# Changing an antibody Fv against a DUF2750 protein

The target is a DUF2750 domain-containing protein from Alteromonadaceae.

Target sequence: MTQTFSDLIAMDAEQRAEYTFTALLSQGQLWGLTQKAVWAMLSAEGDACTPLFPDQQTAQHWSDVHFPGAKARAISLDELQNTLFSQWQPDEVMLMLFPVVREEDAIVVKIDEMQQAIAEEQAR

Starting Fv, numbered sequentially along each chain: VH: QVQLVQSGAEVKKPGSSVKVSCKASGGTFRYLVFSWVRQAPGQGLEWMGRIKISSGTTNYAQKFQGRVTITADESTSTAYMELSSLRSEDTAVYYCASDDEEDKYTFNYFGIWGQGTMVTVSS VL: DIQMTQSPSSLSASVGDRVTITCRASQGFDWPGAWYQQKPGKAPKLLIYDYDNLYTGVPSRFSGSGSGTDFTFTISSLQPEDIATYYCQQKHNAVYTFGGGTKVEIK

A model of the two together, with the target as the first chain:
């Protein structure tokens, strides 16, 4: 399913999370933000969070406000599951799914919740 | 901005335990991550362990695993570090440190420090 | 736990000199490195985080760089108030390690 940039960022938080999850499974990748080979991270209510996006445009648009100088970087499903989740899990890093500039709300999920959701969908 | 005030100096005998407190004010205690760092006289900094208040998760340096226990009490906004089976080489200044709640980008680092607590272990 | 080698262990330099301190980790680590300043009798202060970002209120003569297992701290023009011990720090698997420290003096 292909939607315009304007359509995507107009979605509510739950819709954006669902779209991002669907994009991961259908396209085999998500987009994160890096600056100088460092993943963008911020604290939210005591949790380390990293933002993840369905495409480069949505990632870069948010980054221009919240992490000036960062660049959108594609993350394959393989890299996410086999490298990044294990790197992030000891620090209890949370996944912030498709934040947008207009509002503060975004769905934030634990790594193990995301792993479970991926495993369930792949078993279908 | 968060401020950290630690309990007073202690003199302990070998084989005993010490429990140092660290009271936080000026922030939201539940959102903080506390670390304990010690420094023996004339020596460098040595990280001992941490507690993430929101989850209760603790992590310890391998050197202190089994001797250190880090806890927190949300009702008093106070973190604690207890070190058991004390030896003379445990004589040090013990610092608590936390992230700077006002700077969401520096959460991995120790922006806020307590004043330190001298613990002397002698016979 | 990762071993940190910080060098030099001490240095003496004149006011206005460029000072460079290095840290090397024994293996790769998850999070970018940081630098702290400690003056005698005082708690440490965070100076640099994420390799090269200045913490709030830190003068611009301080800078950092790094990638992988190696990272560097620089004072572009040493001032008398910069007499202190400097420590690097890394984080891996939720465990922190400090370097051994570098004592900086004015000659």
């Amino acid at each position: 399913m292909t939607q315009t940039f304007s359509d995507l960022i107009a979605m509510d938080a739950e819709q954006r999370a669902e779209y991002t999850f669907t994009a991961l499974l259908s396209q085999g990748q998500l987009w994160g933000l890096t600056q100088k080979a460092v993943w963008a991270m911020l604290s939210a209510e005591g949790d380390a969070c990293t933002p993840l996006f369905p495409d480069q445009q949505t990632a870069q648009h948010w980054s221009d406000v919240h992490f000036p100088g960062a660049k959108a970087r594609a993350i394959s499903l393989d890299e996410l599951q086999n490298t990044l989740f294990s790197q992030w899990q000891p620090d209890e890093v949370m996944l912030m799914l498709f934040p947008v500039v207009r509002e503060e709300d975004a769905i934030v999920v634990k790594i193990d919740e995301m792993q479970q959701a991926i495993a369930e969908e792949q078993a279908r | 901005q968060v401020q950290l005030v630690q309990s007073g100096a202690e003199v302990k005998k070998p084989g005993s335990s010490v429990k140092v407190s660290c009271k936080a004010s000026g922030g939201t205690f539940r959102y903080l991550v506390f670390s304990w760092v010690r420094q023996a006289p004339g020596q460098g900094l040595e990280w001992m362990g941490r507690i993430k208040i929101s989850s209760g998760t603790t992590n310890y340096a391998q050197k202190f695993q089994g001797r250190v226990t880090i806890t927190a009490d949300e009702s008093t906004s106070t973190a604690y570090m207890e070190l058991s089976s004390l030896r003379s080489e445990d004589t040090a200044v013990y610092y608590c440190a936390s992230d700077d709640e006002e700077d969401k980008y520096t959460f991995n680092y120790f922006g806020i420090w307590g004043q330190g607590t001298m613990v002397t272990v002698s016979s | 736990d990762i071993q940190m080698t910080q060098s030099p262990s001490s240095l003496s330099a004149s006011v206005g000199d460029r000072v460079t301190i290095t840290c090397r980790a024994s293996q790769g680590f998850d999070w970018p490195g940081a630098w702290y300043q400690q003056k005698p009798g005082k708690a440490p202060k965070l100076l640099i985080y994420d390799y090269d970002n200045l913490y709030t209120g830190v003068p611009s003569r301080f800078s950092g760089s790094g990638s992988g297992t190696d990272f560097t701290f620089t004072i572009s023009s040493l001032q008398p108030e910069d007499i202190a011990t400097y420590y690097c720090q890394q984080k891996h698997n939720a465990v922190y390690t400090f370097g051994g420290g570098t004592k900086v003096e004015i000659k």

All structures and binding effects described here are computed predictions, not measurements.

## Step 1: VH T57G and VH F107Q

VH T57, in CDR-H2, hydrogen-bonds to the target's E92 and rests against it. VH F107, in CDR-H3, lies on the target's M41, L42, S43 and A48. Under T57G and F107Q, the interface is predicted to weaken, so the starting design remains the current lead.

VH G57 hardly reaches E92, and VH Q107 keeps only S43 and A48. Losing either the hydroxyl or the nonpolar ring could be responsible.

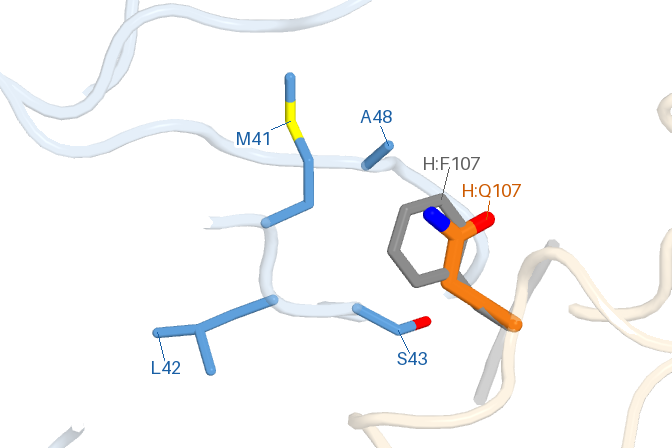
VH F107Q beside target M41, L42, S43 and A48, with the old side chain gray, the new one orange and target residues blue. Each close-up shows one of several predicted models, with close polar atoms joined by dashes; the text follows the consensus of the predictions, so the two can differ.

## Step 2: VH S55A

VH S55, also in CDR-H2, hydrogen-bonds to the target's E92. With S55A, predicted affinity declines from the current lead, and the change is dropped.

Alanine only grazes E92. Since it is serine without the hydroxyl, the missing hydrogen bond is the likely cost.

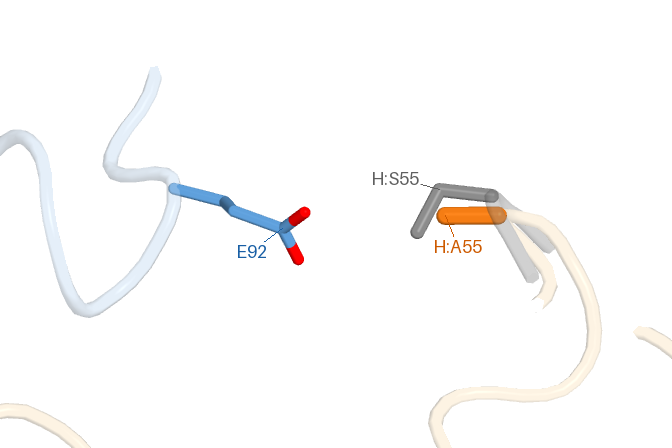
VH S55A beside target E92.

## Step 3: VL D30R

VL D30, in CDR-L1, touches the target's Q87 and sits near the like charge of its D91. D30R probably makes a worse binder, the prediction says, and is set aside.

Arginine could in principle pair with D91, but it finds no stable partner. Losing Q87 apparently outweighs any relief from repulsion.

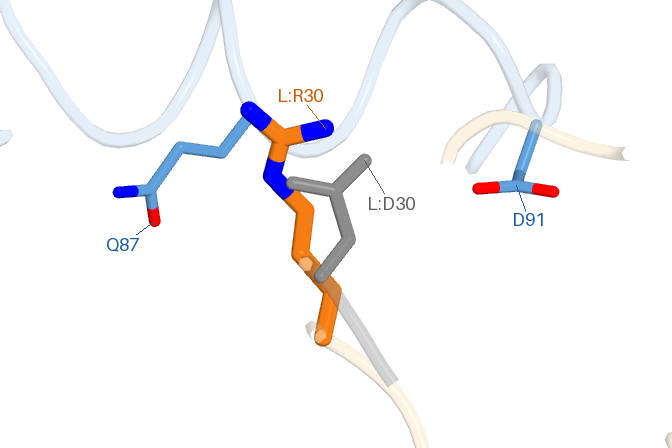
VL D30R with target Q87 and D91.

## Step 4: VH Y105L and VL A94K

VH Y105, in CDR-H3, lies against the target's L42 and F67 and hydrogen-bonds to the backbone of H66. VL A94, in CDR-L3, just brushes the target's P90 and D91. For this binder, the pair is predicted to hinder binding severely, and it is discarded.

The variant cannot be placed reliably on the target, so its contacts are unknown. Leucine lacks tyrosine's ring and hydroxyl, while lysine may crowd its surroundings, but neither can be blamed alone.

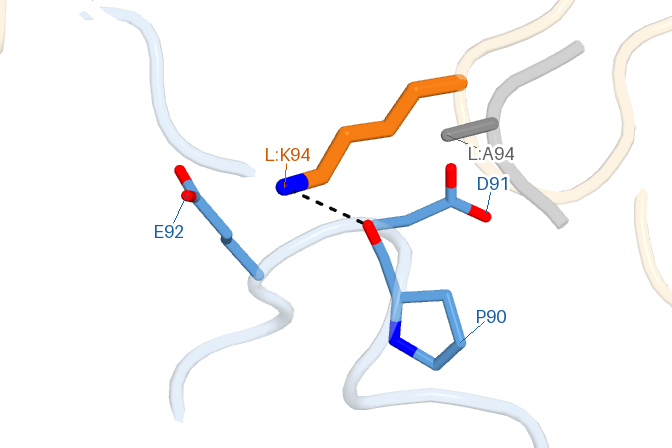
VL A94K with target P90, D91 and E92.

## Step 5: VL K91H and VL N93Q

In CDR-L3, VL K91 forms a salt bridge with the target's D91, and VL N93 touches its P90. According to the prediction, the K91H and N93Q variant binds better, and it becomes the current lead.

VL H91 hydrogen-bonds to D91, while VL Q93 stays on P90. VH R50 now forms a salt bridge with D91, and VL contacts shift from the target's V38 and V93 toward K36. The gain may come from giving D91 both a neutral partner and a charged one, though the two changes share the credit.

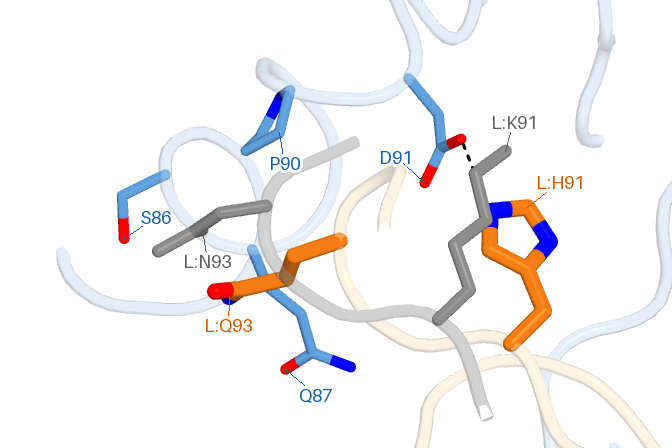
VL K91H and VL N93Q with target S86, Q87, P90 and D91.

## Step 6: VH K104P

VH K104, in CDR-H3, lies along the target's strand residues L42 and S43, making a backbone-to-backbone hydrogen bond with S43. Under K104P, the modelled interface becomes weaker, so lysine stays.

Proline preserves the bond but loses L42, and VH F107 slides from M41 and L42 toward G46 and D47. Lysine's long hydrocarbon stem probably covers L42 in a way the compact ring cannot.

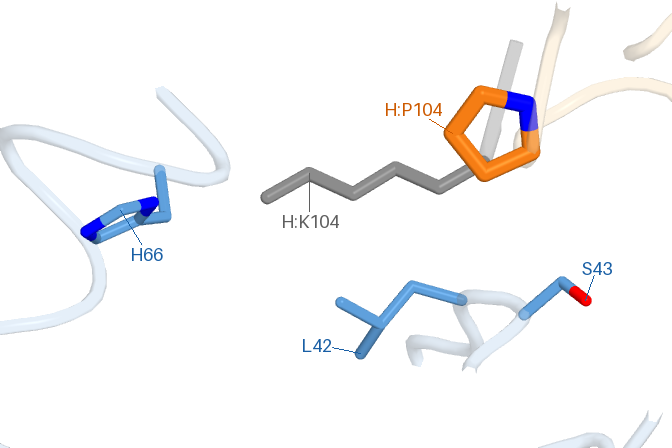
VH K104P with target L42, S43 and H66.

## Step 7: VH D99N

VH D99, in CDR-H3, has no lasting contact with the target. With D99N, predicted affinity improves on the current lead, and the change is carried forward.

Asparagine makes no lasting contact either. However, VH S54 gains a hydrogen bond to the backbone of the target's G46, and VH F107 trades M41 and L42 for G46 and D47. The effect seems indirect: removing a negative charge may settle the loop or reduce repulsion from this acidic target.

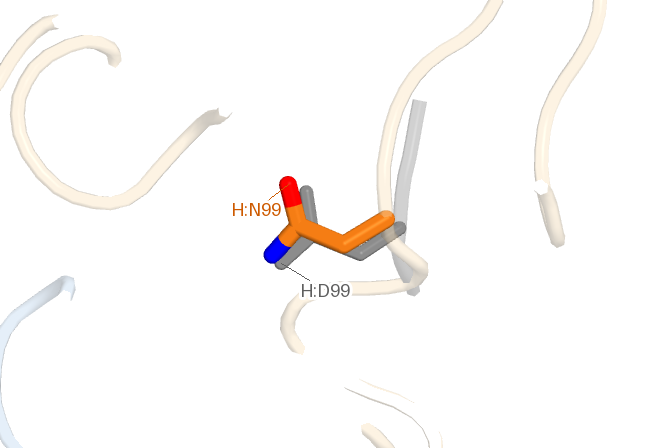
VH D99N, with no target residue close enough to be drawn.

## Step 8: VH Y31D and VL W31S

VH Y31, in CDR-H1, covers the target's loop residues E45 and G46. VL W31, in CDR-L1, lies against its M41, D91 and V93 and hydrogen-bonds to D91. Together, Y31D and W31S are predicted to be roughly neutral, and neither is kept at this step.

VH D31 holds both loop contacts and adds a hydrogen bond to the G46 backbone, whereas VL S31 loses touch with the target. A gain and a loss may cancel, or both effects may be small.

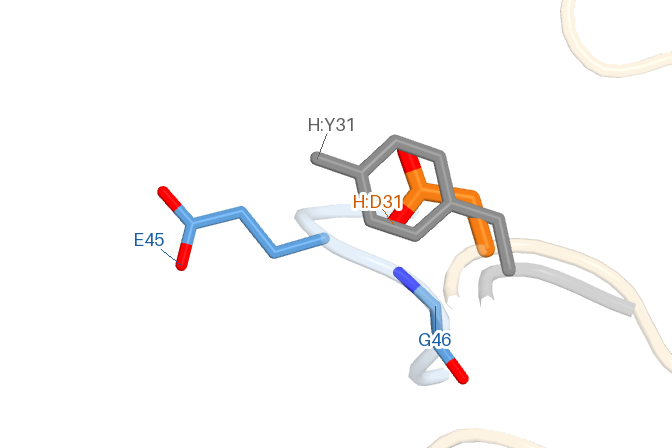
VH Y31D beside target E45 and G46.

## Step 9: VH S54K and VL Q93M

VH S54, in CDR-H2, hydrogen-bonds to the target's G46 backbone. In the current lead, VL Q93 touches P90 and also bonds to the S86 backbone. For this binder, S54K with Q93M is about binding-neutral in the model, so the lead stands.

VH K54 bonds to the E45 backbone instead and forms a salt bridge with D47. VL M93 keeps P90 but has no amide for S86. New polar contacts may simply offset lost ones.

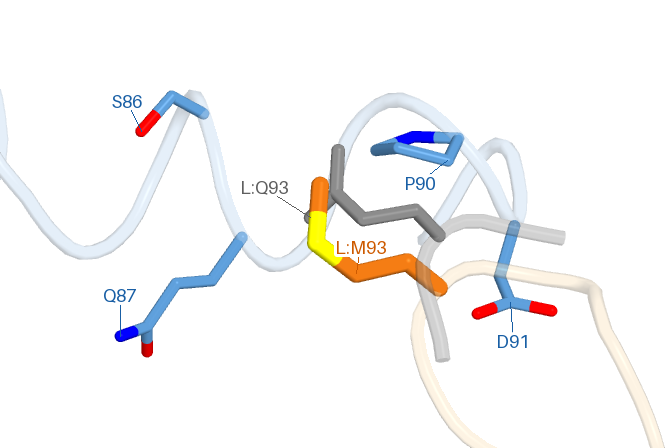
VL Q93M with target S86, Q87, P90 and D91.

## Step 10: VH K52N and VL D30T

VH K52, in CDR-H2, forms salt bridges with the target's D47 and E92, while VL D30 touches its Q87. According to the prediction, the K52N and D30T variant binds worse than the current lead, and it is dropped.

VH N52 only hydrogen-bonds to E92, and VH R50 abandons D91 for E92. VL T30 loses Q87, as arginine did, although VL F29 picks it up. Removing a positive charge between acidic residues is a plausible cost, but D30T may contribute.

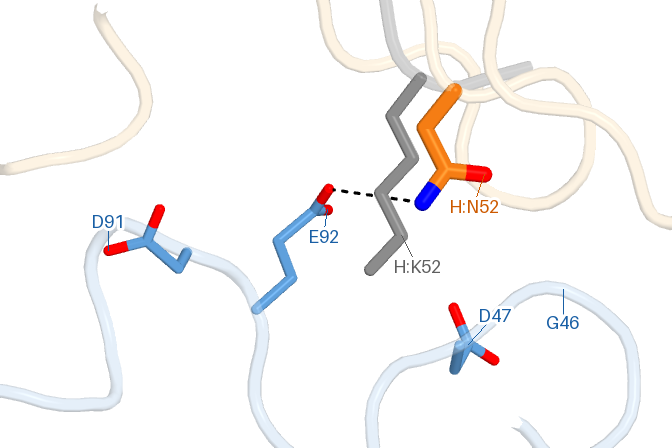
VH K52N with target G46, D47, D91 and E92.

## Step 11: VH F107I and VL P32I

VH F107 now rests on the target's S43, G46, D47 and A48, and VL P32, in CDR-L1, touches its V38. Under F107I and P32I, the interface is expected to be neither clearly stronger nor weaker, so the lead is unchanged.

VH I107 keeps S43 and A48, and VL I32 keeps V38. VH S54 loses its bond, and VL W31 packs less extensively. Both changed sites stay nonpolar, which may be why the pair is tolerated.

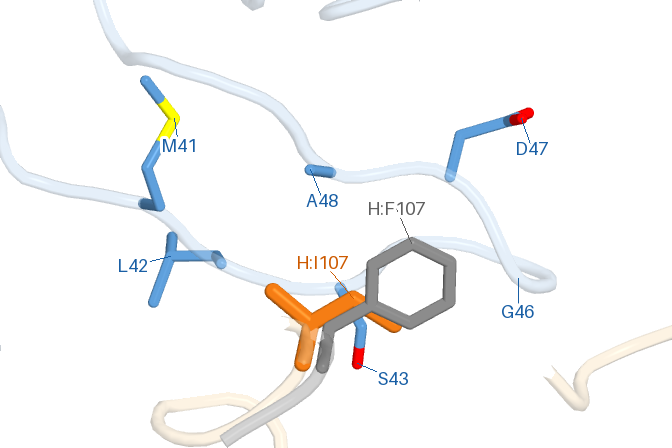
VH F107I with target M41, L42, S43, G46, D47 and A48.

## Step 12: VH Y31P

VH Y31 still covers the target's E45 and G46. With Y31P, predicted affinity falls far below the current lead, and proline is rejected.

VH P31 reaches only E45. VH S54 and VH F107 also let go of G46, the latter returning to M41 and L42. These shifts hardly explain so large a drop, but proline's rigid backbone may distort CDR-H1.

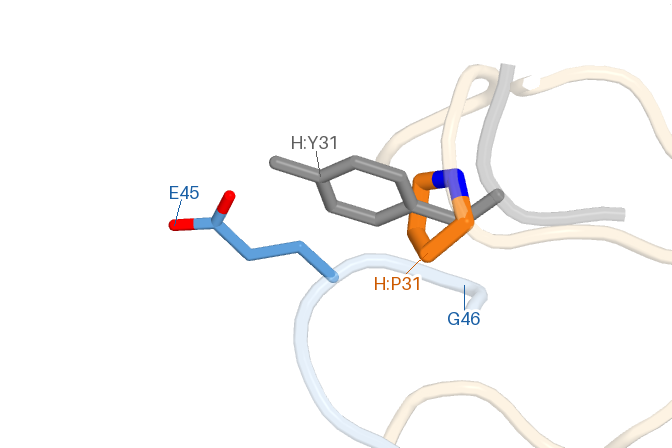
VH Y31P beside target E45 and G46.

## Step 13: VH Y31K and VH F107T

VH Y31 lies on the target's E45 and G46, with VH F107 nearby on S43, G46, D47 and A48. Y31K with F107T is predicted to give a worse binder, and neither is kept.

VH K31 retains both contacts without forming a salt bridge to E45. VH T107 hydrogen-bonds to S43 and touches A48, while VH S54 loses its bond. Threonine and glutamine both appear in weaker variants, unlike isoleucine, suggesting that VH 107 prefers nonpolar side chains, though none was tried alone.

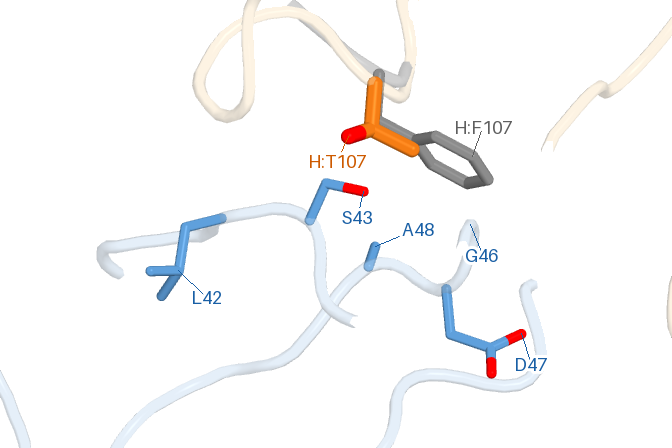
VH F107T with target L42, S43, G46, D47 and A48.

## Step 14: VH Y31D and VH N108F

VH Y31 contacts the target's E45 and G46, while VH N108, in CDR-H3, scarcely reaches its A48. For this binder, Y31D with N108F is predicted to help binding, and the variant becomes the current lead.

VH D31 again adds a hydrogen bond to the G46 backbone. VH F108 settles against A48 and D91, and VL W31 gains the target's W88. The ring probably fills underused space, but its contribution cannot be separated from the aspartate's.

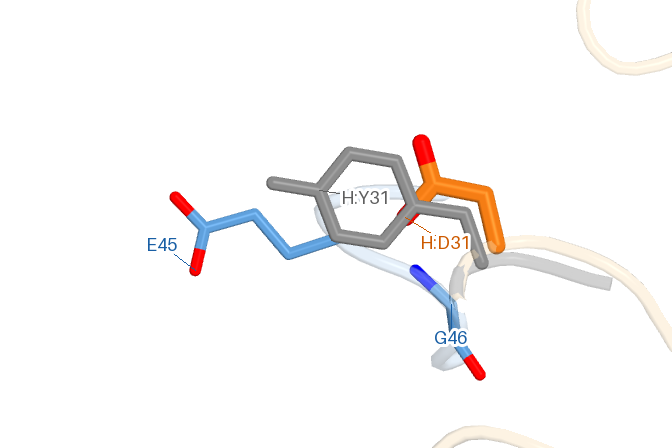
VH Y31D beside target E45 and G46.

## Step 15: VL W31R and VL D50V

VL W31 lies against the target's M41, W88 and V93 and hydrogen-bonds to D91. VL D50, in CDR-L2, touches its V38. According to the prediction, the W31R and D50V variant binds much like the current lead, which is retained.

VL R31 keeps M41 and bonds to the target's W39 backbone, while VL V50 stays on V38. VL A94 gains a backbone hydrogen bond to D91, but VL D30 leaves Q87 and nears D91's like charge. These exchanges appear to balance.

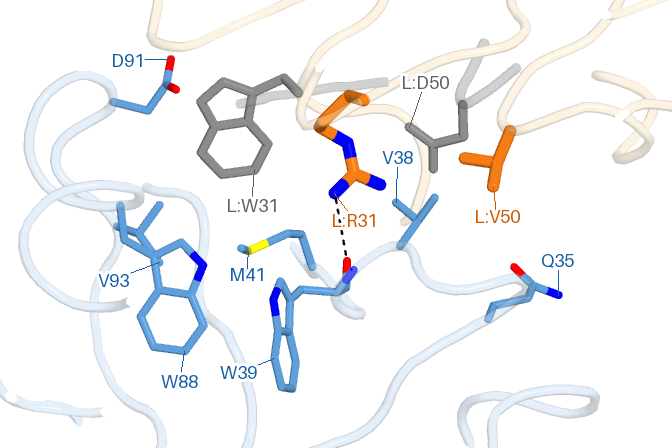
VL W31R and VL D50V with target V38, W39, M41, W88, D91 and V93.

## The resulting design

The best design comes from step 14 and carries VH Y31D, D99N and N108F with VL K91H and N93Q. It is predicted to bind far better than the starting Fv, with a confidently modelled interface.

Final sequence: VH: QVQLVQSGAEVKKPGSSVKVSCKASGGTFRDLVFSWVRQAPGQGLEWMGRIKISSGTTNYAQKFQGRVTITADESTSTAYMELSSLRSEDTAVYYCASNDEEDKYTFFYFGIWGQGTMVTVSS VL: DIQMTQSPSSLSASVGDRVTITCRASQGFDWPGAWYQQKPGKAPKLLIYDYDNLYTGVPSRFSGSGSGTDFTFTISSLQPEDIATYYCQQHHQAVYTFGGGTKVEIK

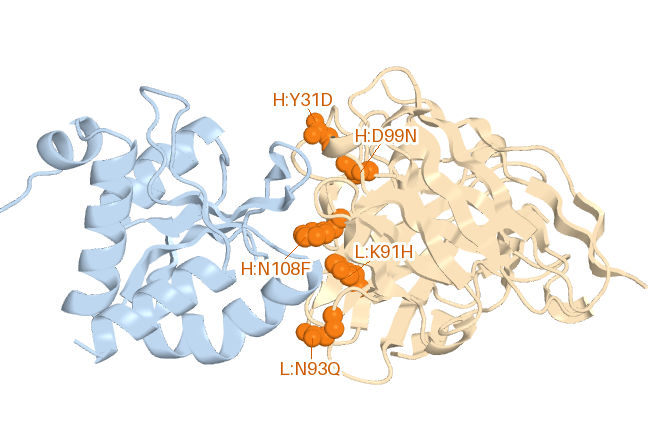
The whole final complex, with the target pale blue, the binder pale orange and side chains that differ from the start as orange spheres.

## What this target wants

The predictions favor positive charges and hydrogen-bond donors facing the target's acidic residues: VH K52 between D47 and E92, hydroxyls at VH 55 and 57 for E92, and VH R50 with VL H91 for D91.

In CDR-H3, they favor a long side chain at VH 104 over L42 and neutral asparagine at VH 99. Paired changes also point to tyrosine at VH 105 against F67, and nonpolar bulk at VH 107 and 108 around A48. The target's E45–G46 loop suits aspartate or tyrosine at VH 31. VL D30 is worth keeping for Q87, while VL 31, 32 and 50 appear more tolerant.

The predictions argue against proline at VH 31 or 104, polar residues at VH 107, removing E92's partners, and combining VH Y105L with VL A94K. Adding positive charge just because an acid is nearby is no guarantee of a predicted gain, as VL D30R shows.